Q: The target is a DUF721 domain-containing protein from Porphyromonadaceae.

Target sequence: MKQSETVKLGEAIASLWDEDPDMYEQLLVHRMMGYLPEVLGNLYRWVVEIRFDEGVLRLRVSSSAVCQELNLRLRELREQINRQLHAELVRVIQVYV

Starting binder: NEKDFDGSYGRISKSQYEQILKSIEKVEKEIAKMKEESELKKYLEEILKDLFSLAAIYLRQHQ

Predicted structure:
């Protein structure tokens, strides 16, 4: 089965930590935090708390309108984040007020 | 100070710090093997910067 260039790159990077998957996850989470401003764009201004556990990215926002907007785009946001990471880190995004 | 961030690596232990340092060495060795610029090399250099950032977080937490 032929893999895309992005998948091959992600696998090459991940193989560096085959013996320490917890360290790799910590690295991915750190990188994800750095990507969030770009991924969320203007809406990032309303995010007041960010948590990540067990594949679940939790975003608390200070605006009900922003919460509603983000909840319409959860799958798109998850896919965009994982694409930039070259890994399947985020399984679910939850947005609350 | 706009955001409160509570990631999965909130407080870095000494054991994690030692693993970060080993990871830095490992990534530096891989980059040194690469004679040509490539997309993989660029990503490893970005990863190296992120590893130094993680190490700096530990040092600030334990000053």
């Amino acid at each position: 089965m032929k893999q895309s260039e992005t998948v091959k790159l992600g696998e090459a990077i991940a193989s560096l930590w085959d013996e320490d998957p917890d360290m790799y996850e910590q690295l991915l989470v750190h990188r994800m935090m750095g990507y969030l401003p770009e991924v969320l764009g203007n809406l990032y201004r309303w995010v007041v708390e960010i948590r990540f556990d067990e594949g679940v990215l939790r975003l608390r926002v200070s605006s009900s309108a922003v919460c509603q907007e983000l909840n319409l785009r959860l799958r798109e946001l998850r896919e965009q984040i994982n694409r930039q990471l070259h890994a399947e880190l985020v399984r679910v995004i939850q947005v609350y007020v | 100070n706009e955001k409160d961030f509570d990631g999965s690596y909130g407080r870095i232990s000494k054991s994690q710090y030692e693993q970060i340092l080993k990871s830095i060495e490992k990534v530096e060795k891989e980059i040194a093997k690469m004679k040509e610029e490539s997309e993989l090399k660029k990503y490893l250099e970005e990863i190296l910067k992120d590893l130094f950032s993680l190490a700096a977080i530990y040092l600030r937490q334990h000053q």

A: All structures and binding changes discussed here are computed predictions, with none measured in the lab.

Q: Which better describes the K3E variant: a stronger binder than the starting design, or a weaker one?

A: Neither; it is predicted to bind about equally well. The binder's loop residue Lys3 rests against target Tyr44 and Val47 and hydrogen-bonds to their backbones and that of Arg45. Glu3 finds no lasting partner, and binder Asp4 and Asp6 lose their backbone pairing with the target strand at Val48 and Ile50. The contacts don't explain why this costs so little. The starting design remains the incumbent, the best so far and the basis for the next trial.

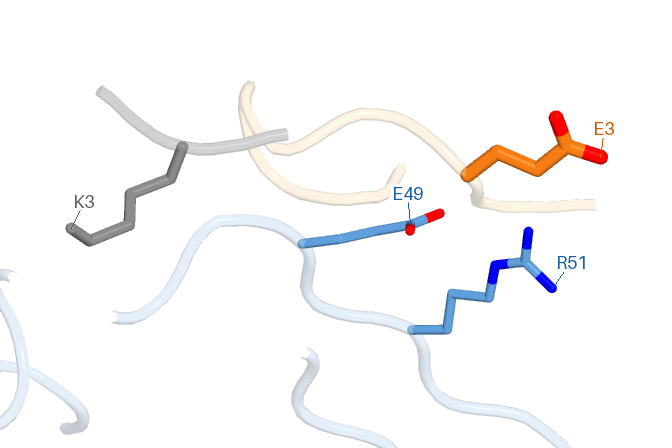
K3E near target Glu49 and Arg51, with the old binder laid onto the new pose, the old side chain gray, the new one orange and target residues blue. Only one of the repeated predictions is pictured each time, with dashes for its possible hydrogen bonds; a bond that most other predictions lack is treated as absent in the text.

Q: True or false: Q16S strengthens binding to the target.

A: False; predicted binding is essentially unchanged. Gln16, in the binder's first helix, only grazes target Gln26, and serine only grazes target Met23, so little seems to be at stake. The incumbent stays.

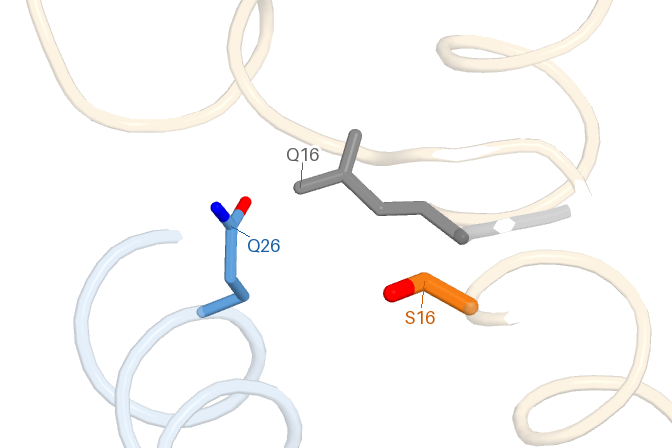
Q16S beside target Gln26.

Q: Does L51M strengthen or weaken the complex?

A: It is predicted to do neither, though with some doubt. Leu51, in the binder's second helix, sits against target Leu27. The variant cannot be placed reliably on the target, so what methionine touches is unknown. Leucine is retained.

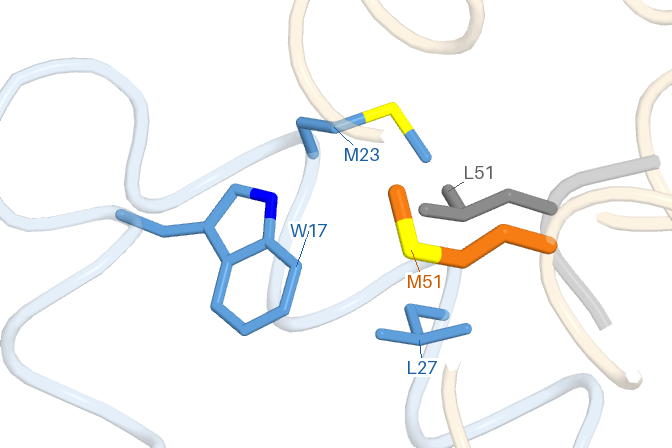
L51M with target Trp17, Met23 and Leu27.

Q: Is Q19S worth making in the binder?

A: Probably, yes. A large gain in binding is predicted. Gln19 in the first helix merely brushes target Asp20 and Met23, whereas serine hydrogen-bonds to Asp20 and nestles against Met23. A short polar side chain plausibly fits here more readily than a long, flexible one. This variant becomes the incumbent.

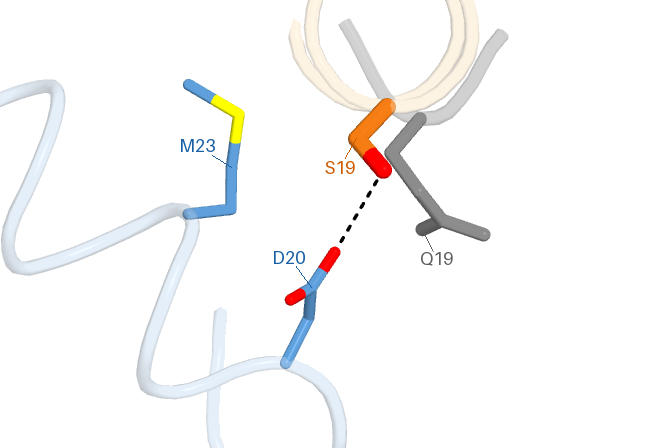
Q19S with target Asp20 and Met23.

Q: Explain what E39L, I47Y and D50Y together do to binding.

A: They severely impair predicted binding. All lie in the binder's second helix, where Glu39 is near the similarly charged target Glu5, Ile47 contacts target Leu27 and Arg31, and Asp50 lies against target His30 and forms a salt bridge with Arg31. The variant has no dependable placement. The bulky tyrosines may crowd the target helix, but no single replacement can be blamed, and none is kept.

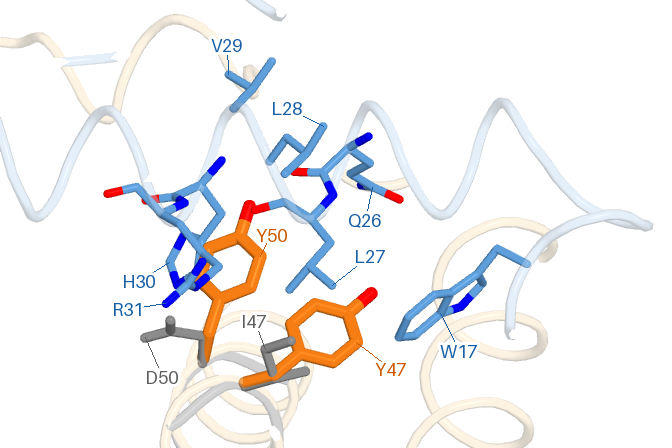
I47Y and D50Y, with the variant laid onto the earlier pose, among target Trp17, Gln26, Leu27, His30 and Arg31.

Q: Is the L54M variant worth pursuing?

A: Not for binding, which is modelled as unchanged. Leu54 in the binder's second helix lies against target Leu27 and His30. Methionine keeps both contacts and also reaches target Gln26, so either hydrophobic side chain appears to serve. The incumbent stands.

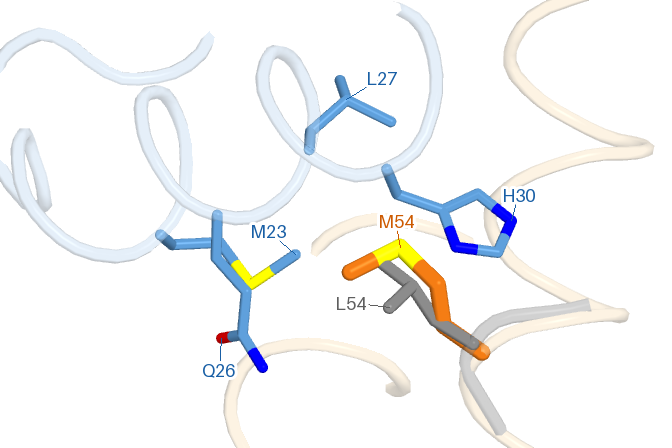
L54M with target Met23, Gln26, Leu27 and His30.

Q: With K3I, Q16L and D50L, is the binder stronger than the incumbent, or weaker?

A: Much weaker, by prediction. Binder Ile3 touches target Met33 in place of lysine's hydrogen bonds, Leu16 stays marginal, and Leu50 meets target Leu27 and His30 but gives up the salt bridge to Arg31. The binder shifts, picking up contacts with target Leu9 and Trp17 while its Asp4 loses the backbone bond to target Val48. The lost polar contacts may have helped position it, though their effects cannot be separated here. The set is dropped.

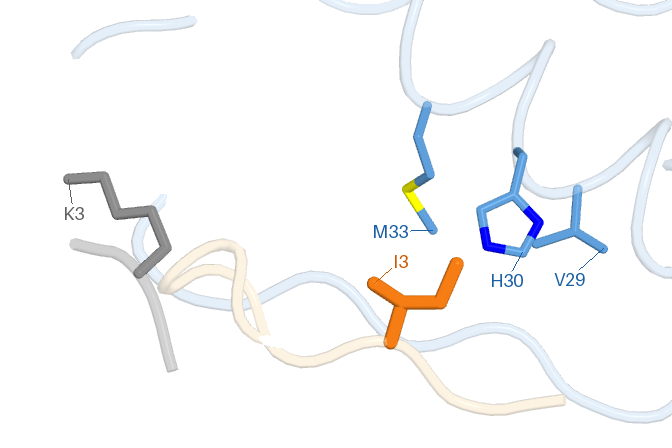
K3I near target Val29, His30 and Met33, with the old binder laid onto the new pose.

Q: True or false: F5I strengthens binding.

A: False; computed binding hardly moves. The binder's loop residue Phe5 covers target Val29, Met33 and Ile50. Isoleucine keeps the Met33 contact and adds a backbone hydrogen bond to target Arg51, suggesting that an aromatic ring is optional. The incumbent is unchanged.

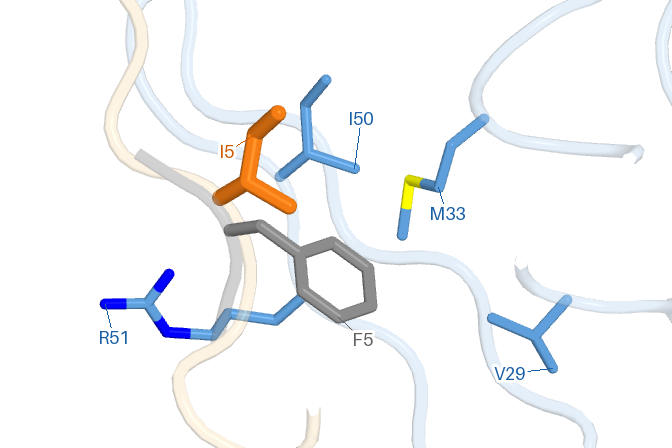
F5I with target Val29, Met33, Ile50 and Arg51.

Q: Do K26D, V27R and Y43F strengthen or weaken the complex?

A: They are predicted to weaken it greatly. In the binder's first helix, Lys26 leans on target Leu16 and bonds to its backbone, while Val27 touches target Trp17. In the second, Tyr43 contacts target Leu9, Ile13, Arg31 and His86, with hydrogen bonds to Arg31 and the Leu85 backbone. The variant's pose is uncertain. A charge beside Trp17 or the loss of hydrogen-bonding groups could each contribute. None of these replacements goes forward.

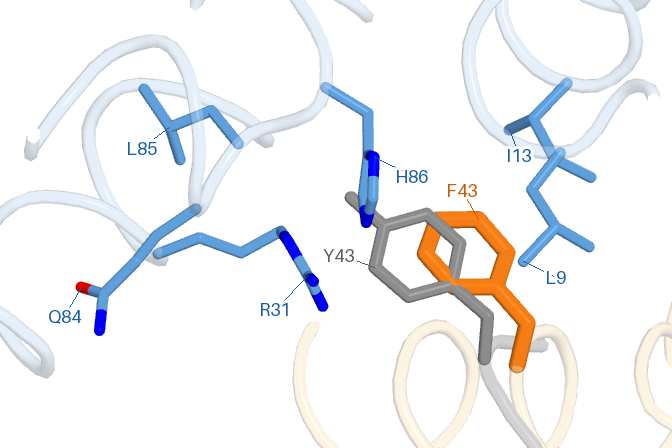
Y43F with target Leu9, Ile13, Arg31, Gln84, Leu85 and His86.

Q: How about D4S, D50L and L54F? Worth it?

A: Probably not; binding is predicted to fall steeply. The binder's loop residue Asp4 pairs with the target strand, Asp50 bridges to target Arg31, and Leu54 fits against target Leu27 and His30. No trustworthy pose emerges to show the new contacts. D50L has now appeared in two poor combinations, which casts suspicion on it without isolating it. The incumbent holds.

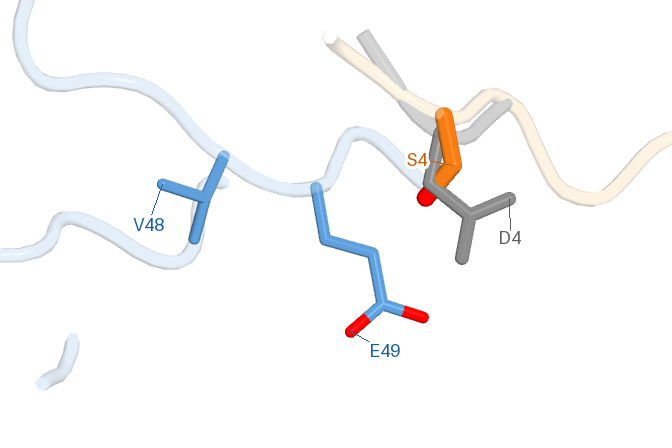
D4S beside target Val48 and Glu49.

Q: Explain what K42E does to binding.

A: It leaves predicted binding unchanged. Neither lysine nor glutamate at this position in the binder's second helix engages the target consistently, which probably explains why reversing the charge is tolerated. Lys42 stays.

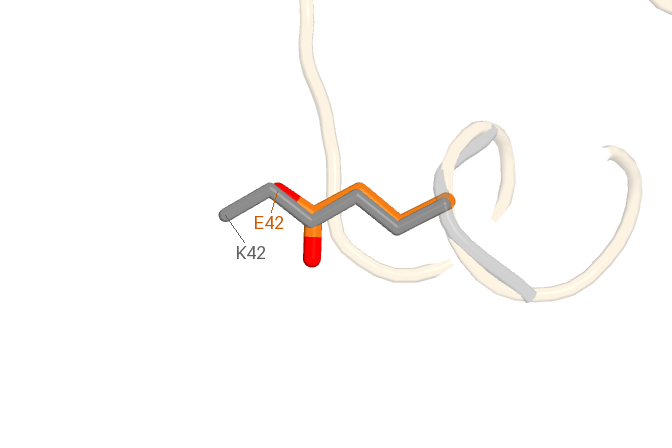
K42E, with no target residue close enough to be drawn.

Q: Is the variant with F5I, S8N and L54K worth pursuing?

A: No, it is expected to bind far worse. In the incumbent's loop, Phe5 covers the patch around target Met33 and Ser8 skims target Phe52 and Asp53, while its helical Leu54 meets target Leu27 and His30. Where the variant sits is unclear. F5I is neutral alone, and a charged lysine against Leu27 is a plausible culprit, but S8N or the combination could also matter. All are discarded.

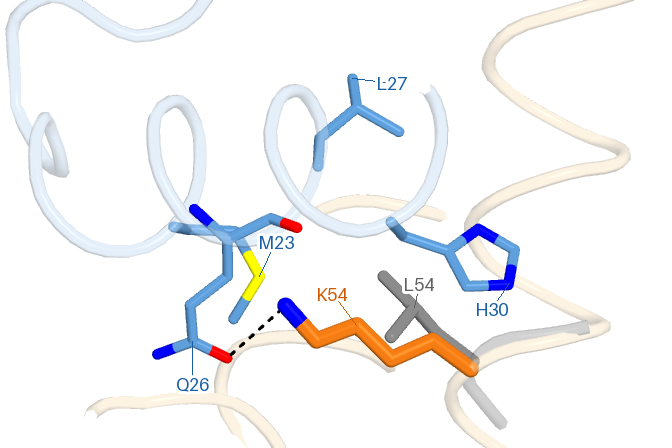
L54K with target Met23, Gln26, Leu27 and His30.

Q: Which better describes the D4R variant: stronger than the incumbent, or weaker?

A: Neither; its modelled binding is equivalent. The binder's Asp4 makes backbone hydrogen bonds with target Val48 and Ile50, but lies against the negatively charged target Glu49. Arginine holds no stable contact. Relief of repulsion might offset the lost pairing. The incumbent keeps Asp4.

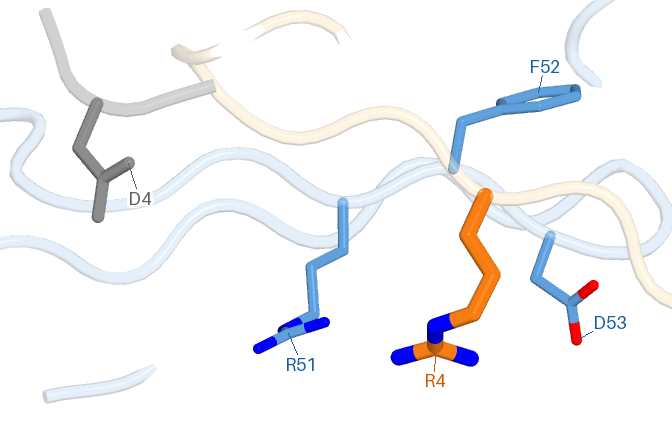
D4R near target Arg51, Phe52 and Asp53, with the old binder laid onto the new pose.

Q: True or false: I47E strengthens binding.

A: False; predicted binding gets much weaker. Ile47 in the binder's second helix presses against target Leu27 and Arg31. Glutamate still touches Leu27 and hydrogen-bonds to target Trp17, but binder Ser23 loses its own bond to Trp17. Binder Ser19 also leaves target Met23, and binder Tyr43 loses its bond to target Leu85. A charge in this largely hydrophobic spot seems to unsettle the wider interface. Isoleucine stays.

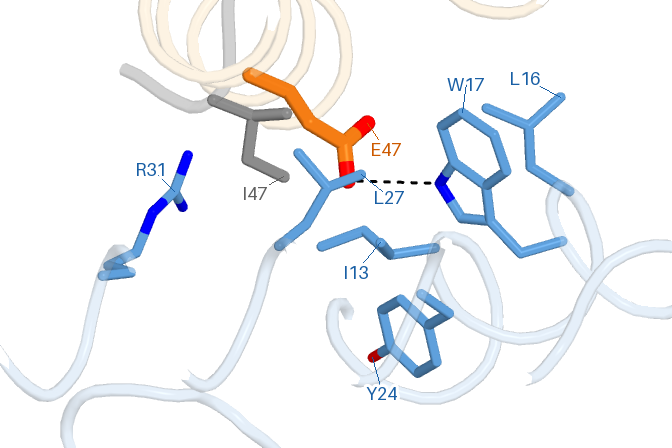
I47E among target Ile13, Leu16, Trp17, Tyr24, Leu27 and Arg31.

Q: Do K3Y, I12N and S19M strengthen or weaken the complex?

A: They weaken it in the prediction. Binder Tyr3 leaves lysine's site for target Glu25, Gln26, Val29 and Phe52, pairing with the Phe52 backbone. Binder Asn12 loses the loop's faint contact with Gln26, and Met19 keeps target Met23 but lacks serine's bond to Asp20. The pose moves, bringing binder Leu54 and Tyr58 onto Gln26 and parting binder Asp4 from target Val48. The new contacts apparently fail to repay the losses, and the set is not kept.

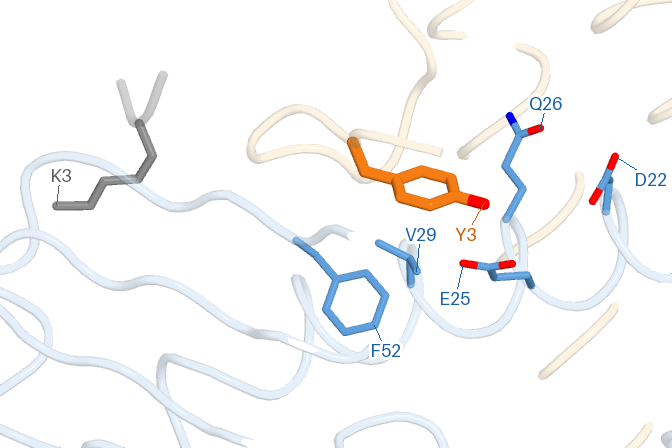
K3Y near target Asp22, Glu25, Gln26, Val29 and Phe52, with the old binder laid onto the new pose.

Q: Would F5I, D50S and L54M together be worth it?

A: Probably, yes. Binding is predicted to improve. Binder Ile5 keeps phenylalanine's contacts with target Met33 and Ile50, though not Val29. Binder Ser50 trades the salt bridge with target Arg31 for a hydrogen bond, and Met54 extends leucine's reach to target Met23 and Gln26. Arg31 also gains a backbone hydrogen bond with binder Glu46 and loses its bond to binder Tyr43. F5I and L54M are each neutral alone, so the gain may come from D50S or from the combination. All three enter the incumbent.

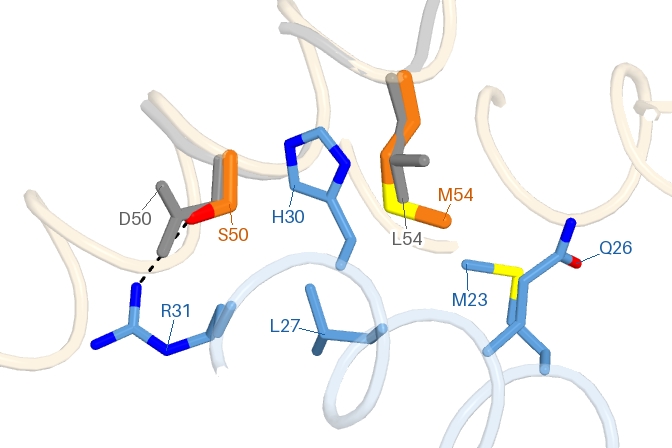
L54M and D50S with target Met23, Gln26, Leu27, His30 and Arg31.

Q: Explain what Y9T, S19R and Y43K do to binding.

A: Together they leave computed binding about the same. In the binder's loop, Thr9 gives up tyrosine's contacts with target Val29, His30 and Met33. Binder Arg19 forms a salt bridge with target Asp20, replacing serine's hydrogen bond and Met23 contact. Binder Lys43 keeps target Ile13 and His86 but loses Arg31 and Leu85. Gains and losses may cancel, and the incumbent stays.

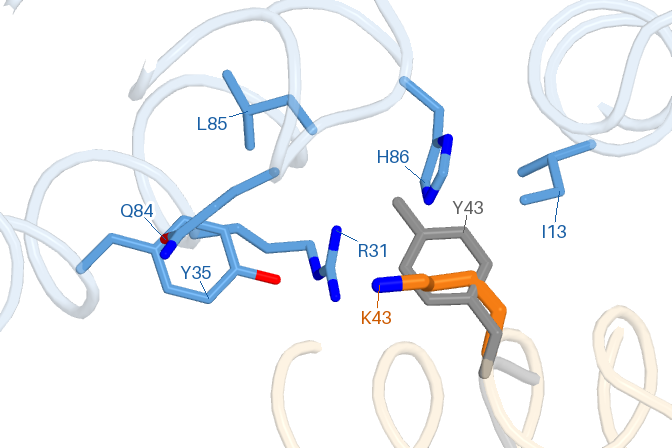
Y43K with target Ile13, Arg31, Tyr35, Gln84, Leu85 and His86.

Q: Is the Y43E variant worth pursuing for binding?

A: Yes, it is predicted to bind better. In the binder's second helix, Glu43 retains tyrosine's contacts with target Ile13 and His86, drops the bond to Leu85, and takes over from binder Glu46 in a salt bridge with target Arg31. Binder Ile47 replaces Leu44 against Ile13, and binder Glu39 reaches target Leu9. Position 43 may be the better place from which to offer Arg31 a negative charge. The replacement is kept.

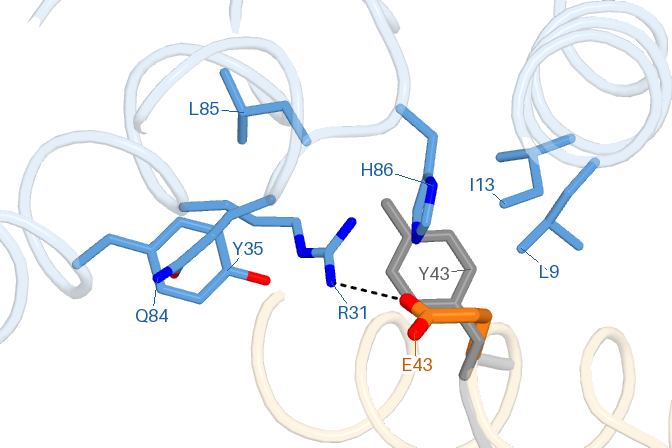
Y43E with target Leu9, Ile13, Arg31, Tyr35, Leu85 and His86.

Q: Which design is best overall?

A: The one carrying F5I, Q19S, Y43E, D50S and L54M. It is predicted to bind far better than the starting design, with a confidently modelled interface.

Final binder: NEKDIDGSYGRISKSQYESILKSIEKVEKEIAKMKEESELKKELEEILKSLFSMAAIYLRQHQ

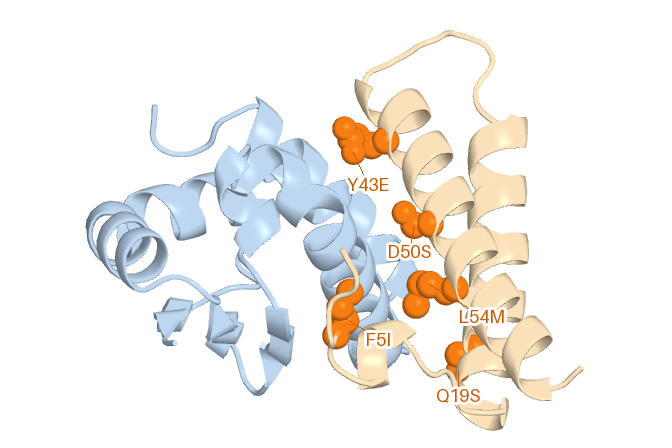
The whole final complex, with the target pale blue, the binder pale orange and side chains that differ from the start as orange spheres.

Q: What does this target want from a binder?

A: The predictions favor hydrophobic cover for the target's helices: binder Leu40 and Ile47 over target Ile13, Ile20 on target Met23, Val27 on target Trp17, and Ile47, Leu51 and a methionine or leucine at 54 around target Leu27. In the binder's loop, isoleucine or phenylalanine at 5 suits target Met33. Binder Asp4 and Asp6 pair with the target strand, although that pairing can be lost at little predicted cost.

The clearest predicted gains come from polar binder residues: a small serine at 19, beside target Asp20 and Met23, and glutamate at 43, facing target Arg31. In the final design Ser19 retains only the Met23 contact, so its fit may matter more than its hydrogen bond. Small polar side chains also suit binder position 50, and binder Ser23 and Ser53 hydrogen-bond to target Trp17 and His30, respectively.

The predictions argue most directly against glutamate at binder position 47. On the weaker evidence of combined replacements, they also discourage leucine or tyrosine at 50, lysine or phenylalanine at 54, and arginine at 27.